# Designing a nanobody against a type I site-specific deoxyribonuclease

Target, a bacterial type I site-specific deoxyribonuclease (possibly a single domain): MSPAAAPPATAAGPLTVALRLVADRIPRLRIQEGRISEQDTKRILITPAVEALGWDILDIDKVRNEYRHNSADNPVDYALFLNRSPVLFVEAKPLGHSLNDRKWIVQTINYANAAGVDWCVLTNGAEWRIYI

Starting nanobody: QVQLQESGGGLVQAGGSLRLSCAASGSISSLKSTGWYRQAPGKQREFVAISIGDLTDYAGSVKGRFTISRDNAKNTVYLQMNSLEPEDTAVYYCNVILNGQAYWGQGTQVTVSA

In silico complex, binder last:
Amino acid sequence: MSPAAAPPATAAGPLTVALRLVADRIPRLRIQEGRISEQDTKRILITPAVEALGWDILDIDKVRNEYRHNSADNPVDYALFLNRSPVLFVEAKPLGHSLNDRKWIVQTINYANAAGVDWCVLTNGAEWRIYI
Amino acid sequence: QVQLQESGGGLVQAGGSLRLSCAASGSISSLKSTGWYRQAPGKQREFVAISIGDLTDYAGSVKGRFTISRDNAKNTVYLQMNSLEPEDTAVYYCNVILNGQAYWGQGTQVTVSA
Repeated sequence: MSPAAAPPATAAGPLTVALRLVADRIPRLRIQEGRISEQDTKRILITPAVEALGWDILDIDKVRNEYRHNSADNPVDYALFLNRSPVLFVEAKPLGHSLNDRKWIVQTINYANAAGVDWCVLTNGAEWRIYI
Repeated sequence: QVQLQESGGGLVQAGGSLRLSCAASGSISSLKSTGWYRQAPGKQREFVAISIGDLTDYAGSVKGRFTISRDNAKNTVYLQMNSLEPEDTAVYYCNVILNGQAYWGQGTQVTVSA
């Protein structure tokens, strides 16, 4: 028996299905009166997306919010860990906030470089930009 | 490395119930993003159910009849299937997403006779 019999590749994969469930919240949030805050964006869109990708958001050894690698740093919105080392920093902005200006991620990149973290992400919950 | 093993399939008459189990083993701390999919012969695989933390969703054809759940202490995902119909006949696969990577079981056959 082949040990790795995979389902057919013609349907949407499970990562797409999981992220779609989170993204289905976006249209209603954009219709809402007033501006969606960064905190609400994190709660409703970003943290659920991190969880949808299989990171245990309740495990302090895997996911930290407001993370300071050095005590003098401003906090990074999310740090994801493997083997007790940070591997990814995420910077959050409110839903609807443009991500086009690199100034929004520069401080996070500097902190990542100092921490030996290769990957940074800038997101407003609807758009996800990856920096190496 | 994560391994998934489904069980609980079989032959059942229409209107009956089955509970599928998916035991996860290997390097797992918890099950936060899990799902069930099914494939009938000659058809595309289709989504059945998903659980992400406290969020759940179901395919329209199974809503109200199927329930996804999990027991993190046992690293096991369940699919309770009630009011089964012949159209539910398929191989059922569980899925877990861990650290951005999807893992699949080998599948378990469910056959619903009229």

The site is largely helical and hydrophobic, running from target Pro14 through Leu15, Val17, Ala18 and Leu21 to Arg25, and including Glu51, Ala52 and Leu53. A loop contributes Gly54, Trp55, Asp56 and Lys62, and strands add Leu80, Leu82 and Leu88. Numbering is sequential along each chain and follows no antibody scheme.

All structures and outcomes here are computed predictions; no binding was measured. Each step modifies the current lead, initially the starting nanobody, and is compared with it.

## Step 1: Gly100Phe

Binder Gly100, in CDR3, makes only a backbone hydrogen bond with target Leu53. The phenylalanine variant outperforms the start in silico and becomes the current lead.

Phe100 keeps that bond and lays its ring against target Leu53, Trp55, Leu80 and Leu88. Covering this hydrophobic patch probably outweighs the loss of binder Asn99's backbone bond to target Leu53.

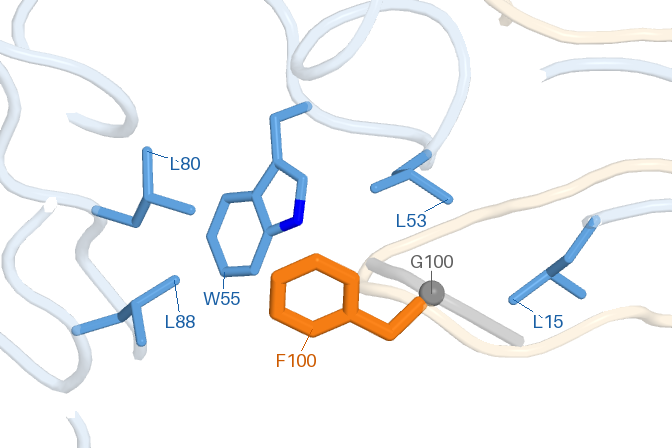
Gly100Phe near target Leu53, Trp55, Leu80 and Leu88, with the old side chain gray, the new one orange and target residues blue. The close-ups each come from a single predicted structure, whose polar contacts are dashed; some don't hold up in repeat predictions, and the text doesn't count them.

## Step 2: Thr56Pro and Phe100Leu

Binder Thr56, in CDR2, has no consistent target contact, while Phe100 covers the hydrophobic patch. Together, the substitutions underperform in silico and are dropped.

Pro56 makes no lasting contact either. Leu100 retains target Leu53 and Trp55 but misses Leu80 and Leu88. Shorter reach is a plausible cause, though proline could also disturb CDR2.

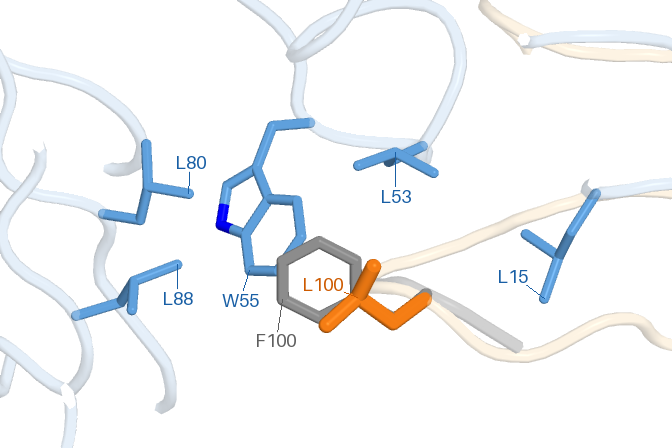
Phe100Leu with target Leu53, Trp55, Leu80 and Leu88.

## Step 3: Ile97Tyr

In CDR3, binder Ile97 rests against target Pro14, Leu15 and Leu53. Tyrosine underperforms by a wide margin in silico, so isoleucine stays.

Tyr97 touches the same residues, but contacts disappear elsewhere, including binder Ile52 with target Leu21 and binder Ala102 with target Pro14. The bulky ring may push its neighbours out of position.

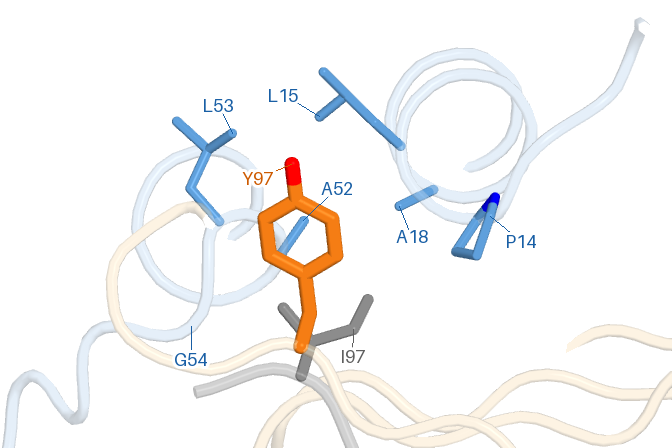
Ile97Tyr among target Pro14, Leu15 and Leu53.

## Step 4: Leu55Ser and Asn99Glu

Binder Leu55, in CDR2, leans on target Arg25. Binder Asn99 bonds backbone to backbone with target Gly54 and contacts Trp55 and Leu82. In silico, this pair outperforms the current lead, and both substitutions are carried forward.

Ser55 only grazes Arg25. Glu99 keeps Gly54 and Trp55, gives up Leu82 and forms a salt bridge with target Lys62. The charge pairing may help, but neither substitution can be credited alone.

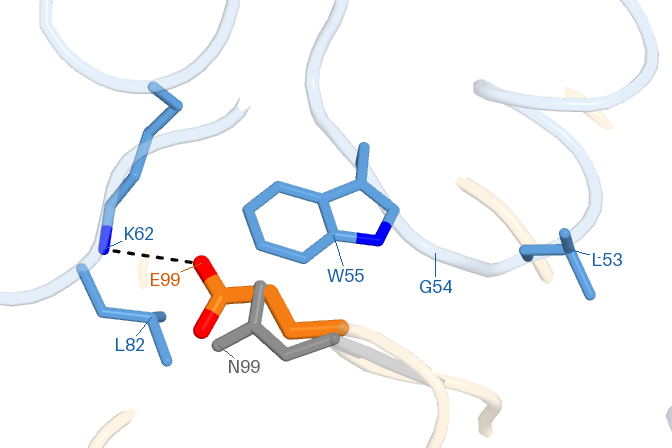
Asn99Glu beside target Gly54, Trp55, Lys62 and Leu82.

## Step 5: Gly53Asn

Binder Gly53, in CDR2, just brushes target Glu51. Asparagine performs about equally in silico and is not adopted.

Asn53 sits against Glu51 and hydrogen-bonds to it, and binder Gln44 gains a bond to target Thr10. Such bonds may do little more than replace bonds to water.

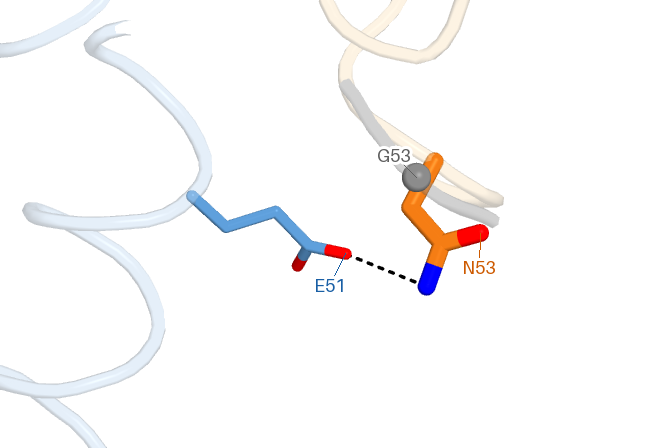
Gly53Asn next to target Glu51.

## Step 6: Ile97Leu

Leucine replaces the binder isoleucine that contacts target Pro14, Leu15 and Leu53. The result is a near tie in silico, leaving the current lead in place.

Leu97 holds Pro14 and Leu15 but loses Leu53, while binder Glu99 picks up target Leu82. Given the tyrosine result, modest size seems to matter more here than exact branching.

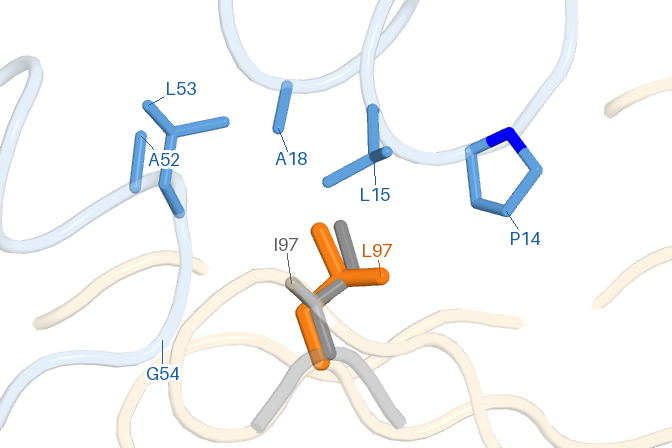
Ile97Leu with target Pro14, Leu15 and Leu53.

## Step 7: Ser33Ile

Binder Ser33, in CDR1, lies against target Ala52 and hydrogen-bonds to its backbone. With isoleucine, the design underperforms severely in silico and is discarded.

The model cannot place this variant reliably, so its contacts are unknown. Isoleucine lacks serine's hydroxyl and may be too bulky for such a close approach.

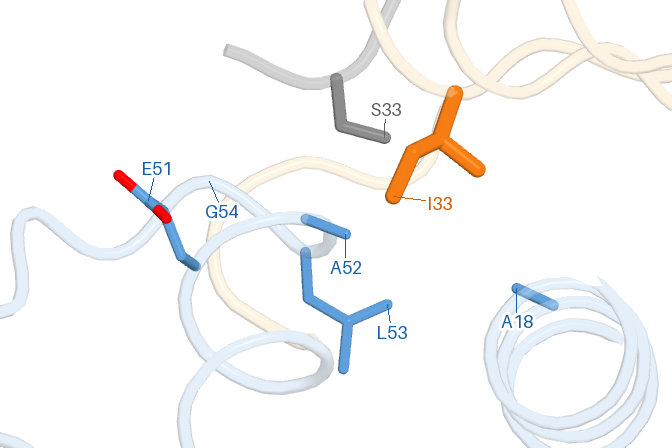
Ser33Ile near target Glu51, Ala52 and Leu53.

## Step 8: Asp57Thr

Binder Asp57, in CDR2, touches target Leu21. Threonine roughly matches it in silico, and aspartate remains.

Thr57 also touches Leu21, while binder Ile50 shifts from target Ala18 to Leu21 and binder Ile52 lets go of Leu21. Apparently the negative charge is dispensable, but removing it achieves little.

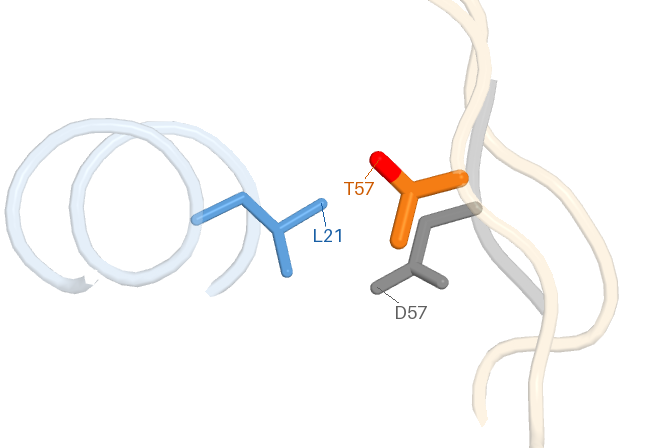
Asp57Thr beside target Leu21.

## Step 9: Glu99Asp and Phe100Met

Binder Glu99 engages target Gly54, Trp55 and Lys62, and neighbouring Phe100 covers the leucine-rich patch. The double variant underperforms in silico; neither substitution is kept.

Asp99 preserves the backbone bond and salt bridge but trades Trp55 for Leu82. Met100, like leucine, misses target Leu80 and Leu88. That recurring loss suggests the ring matters, although aspartate may share responsibility.

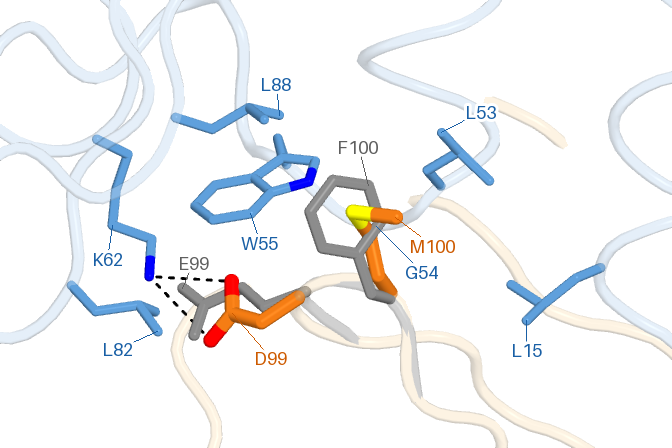
Glu99Asp and Phe100Met with target Gly54, Trp55, Lys62, Leu82 and Leu88.

## Step 10: Glu99Tyr

Besides its backbone bond to target Gly54, binder Glu99 contacts Trp55 and pairs with Lys62. Tyrosine comes out about level in silico, so glutamate is retained.

Tyr99 keeps the backbone bond and lies against Trp55, Lys62 and Leu82. The salt bridge appears replaceable, perhaps by this broader packing.

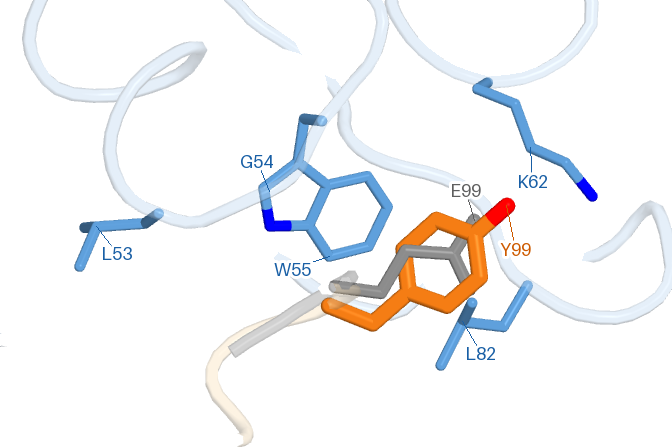
Glu99Tyr near target Gly54, Trp55, Lys62 and Leu82.

## Step 11: Lys32Glu and Ile97Arg

Binder Lys32, in CDR1, lies against target Asp56, and binder Ile97 meets target Pro14, Leu15 and Leu53. This combination heavily underperforms the current lead in silico and is set aside.

No trustworthy binding arrangement emerges. Glu32 would face a like charge, and Arg97 would bring a long, charged side chain into hydrophobic surroundings. Either or both could be responsible.

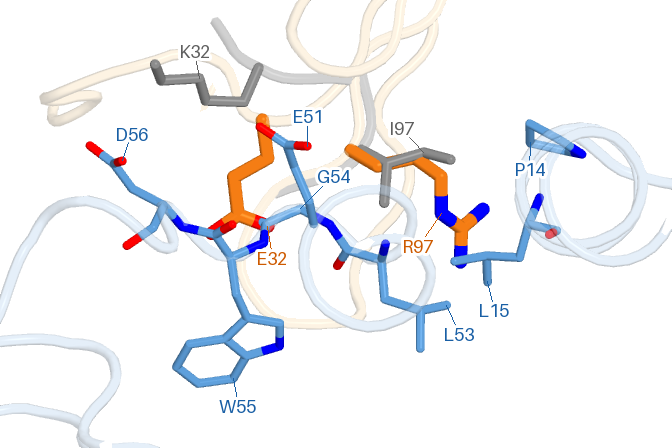
Ile97Arg and Lys32Glu, laid onto the earlier design's pose, with target Pro14, Leu15, Leu53 and Asp56.

## Step 12: Asp57Tyr

Binder Asp57 contacts only target Leu21. In silico, the tyrosine variant outperforms the current lead and takes its place.

Tyr57 rests on Leu21 and hydrogen-bonds to target Arg25. Binder Ile50 and Ile52 rearrange, and binder Lys32 forms a salt bridge with target Asp56, but similar shifts accompanied threonine without benefit. The likelier explanation is tyrosine's combination of a hydrophobic ring and a far-reaching hydroxyl.

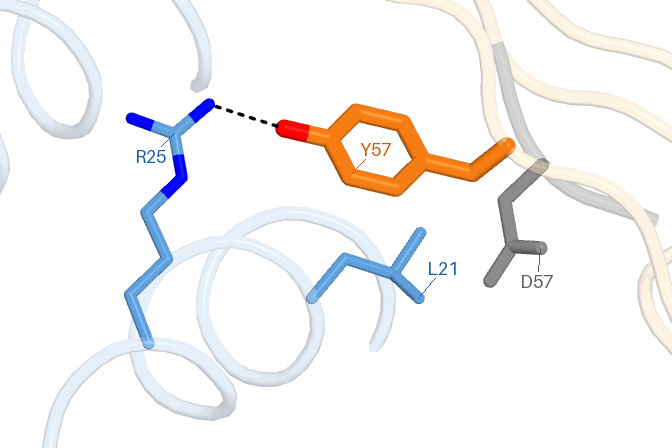
Asp57Tyr with target Leu21 and Arg25.

## Step 13: Ile52Leu and Phe100Ile

Binder Ile52, in CDR2, contacts target Ala18, Glu51 and Ala52; binder Phe100 contacts target Leu53, Trp55, Leu80 and Leu88. The pair underperforms in silico and is not carried forward.

Leu52 loses Glu51. Ile100 keeps its backbone bond but packs only against target Leu15 and Trp55, and binder Lys32 loses its salt bridge. Leaving Leu80 and Leu88 uncovered is again a likely cost, though the substitutions cannot be separated.

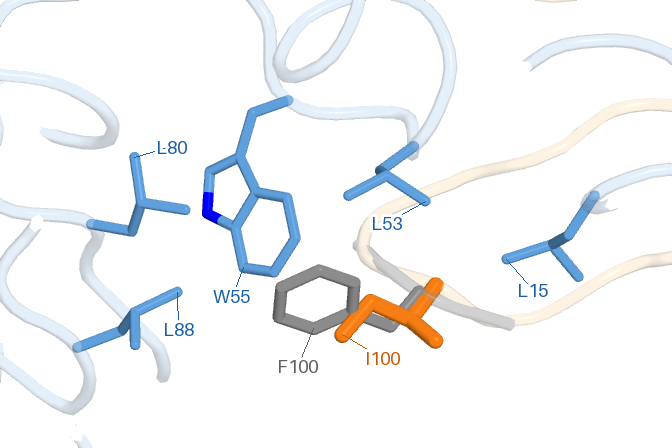
Phe100Ile among target Leu15, Leu53, Trp55, Leu80 and Leu88.

## Step 14: Asn95Val

At the base of CDR3, binder Asn95 touches target Pro14. Valine underperforms in silico, and asparagine stays.

Val95 still touches Pro14, so the direct contact does not explain the result. Binder Ile50 moves from target Leu21 to Ala18, and binder Glu99 stops packing against target Lys62 and Leu82, hinting at an indirect shift in fit.

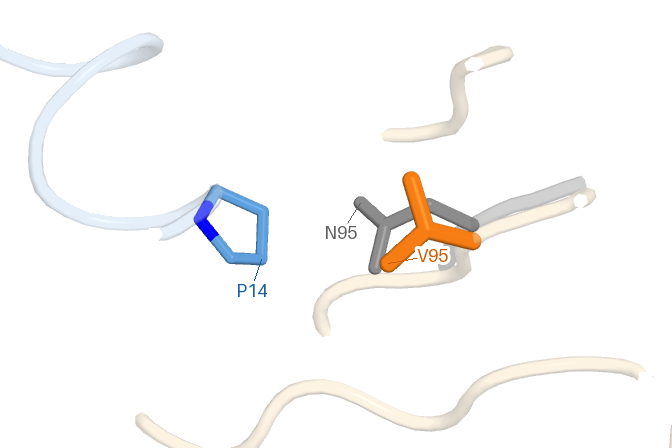
Asn95Val beside target Pro14.

## Step 15: Lys32Asn

Binder Lys32 forms a salt bridge with target Asp56. Asparagine makes little difference in silico, and the current lead keeps lysine.

Asn32 hydrogen-bonds to Asp56 instead, suggesting that a neutral polar partner suffices.

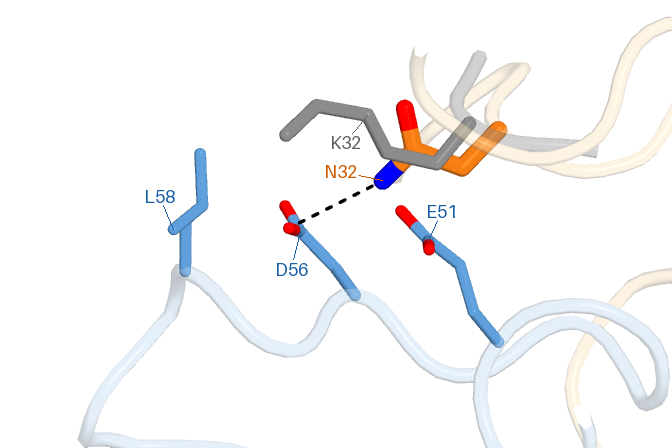
Lys32Asn near target Glu51, Asp56 and Leu58.

## The resulting design

The best design overall carries Leu55Ser, Asp57Tyr, Asn99Glu and Gly100Phe. It far outperforms the start in silico, and its interface is predicted with confidence.

Final sequence: QVQLQESGGGLVQAGGSLRLSCAASGSISSLKSTGWYRQAPGKQREFVAISIGDSTYYAGSVKGRFTISRDNAKNTVYLQMNSLEPEDTAVYYCNVILEFQAYWGQGTQVTVSA

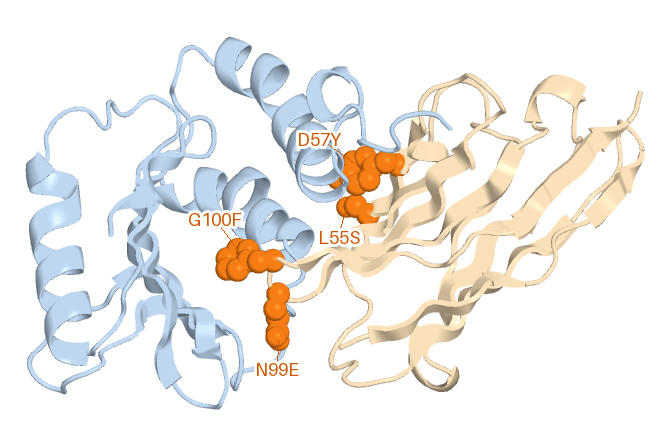
The final complex, with the target pale blue, the binder pale orange and side chains that differ from the start as orange spheres.

## What this target wants from a binder

The predictions favor hydrophobic coverage anchored by CDR3 backbone bonds to target Leu53 and Gly54. Binder position 100 does best with phenylalanine, which reaches target Leu80 and Leu88; aliphatic replacements, each tried alongside another substitution, fall short. Binder position 97 suits isoleucine or leucine against target Pro14 and Leu15, while position 99 accepts glutamate or tyrosine beside target Trp55 and Lys62.

Along the helix, the predictions favor binder Tyr57, spanning target Leu21 and Arg25. Binder Tyr37, Phe47, Ile50, Ile52 and Trp104 supply further packing. Binder position 33 prefers small, polar serine against target Ala52, and position 32 takes lysine or asparagine opposite target Asp56.

The modelled results argue against isoleucine at binder position 33, tyrosine at 97, valine at 95, and the combination of Glu32 with Arg97.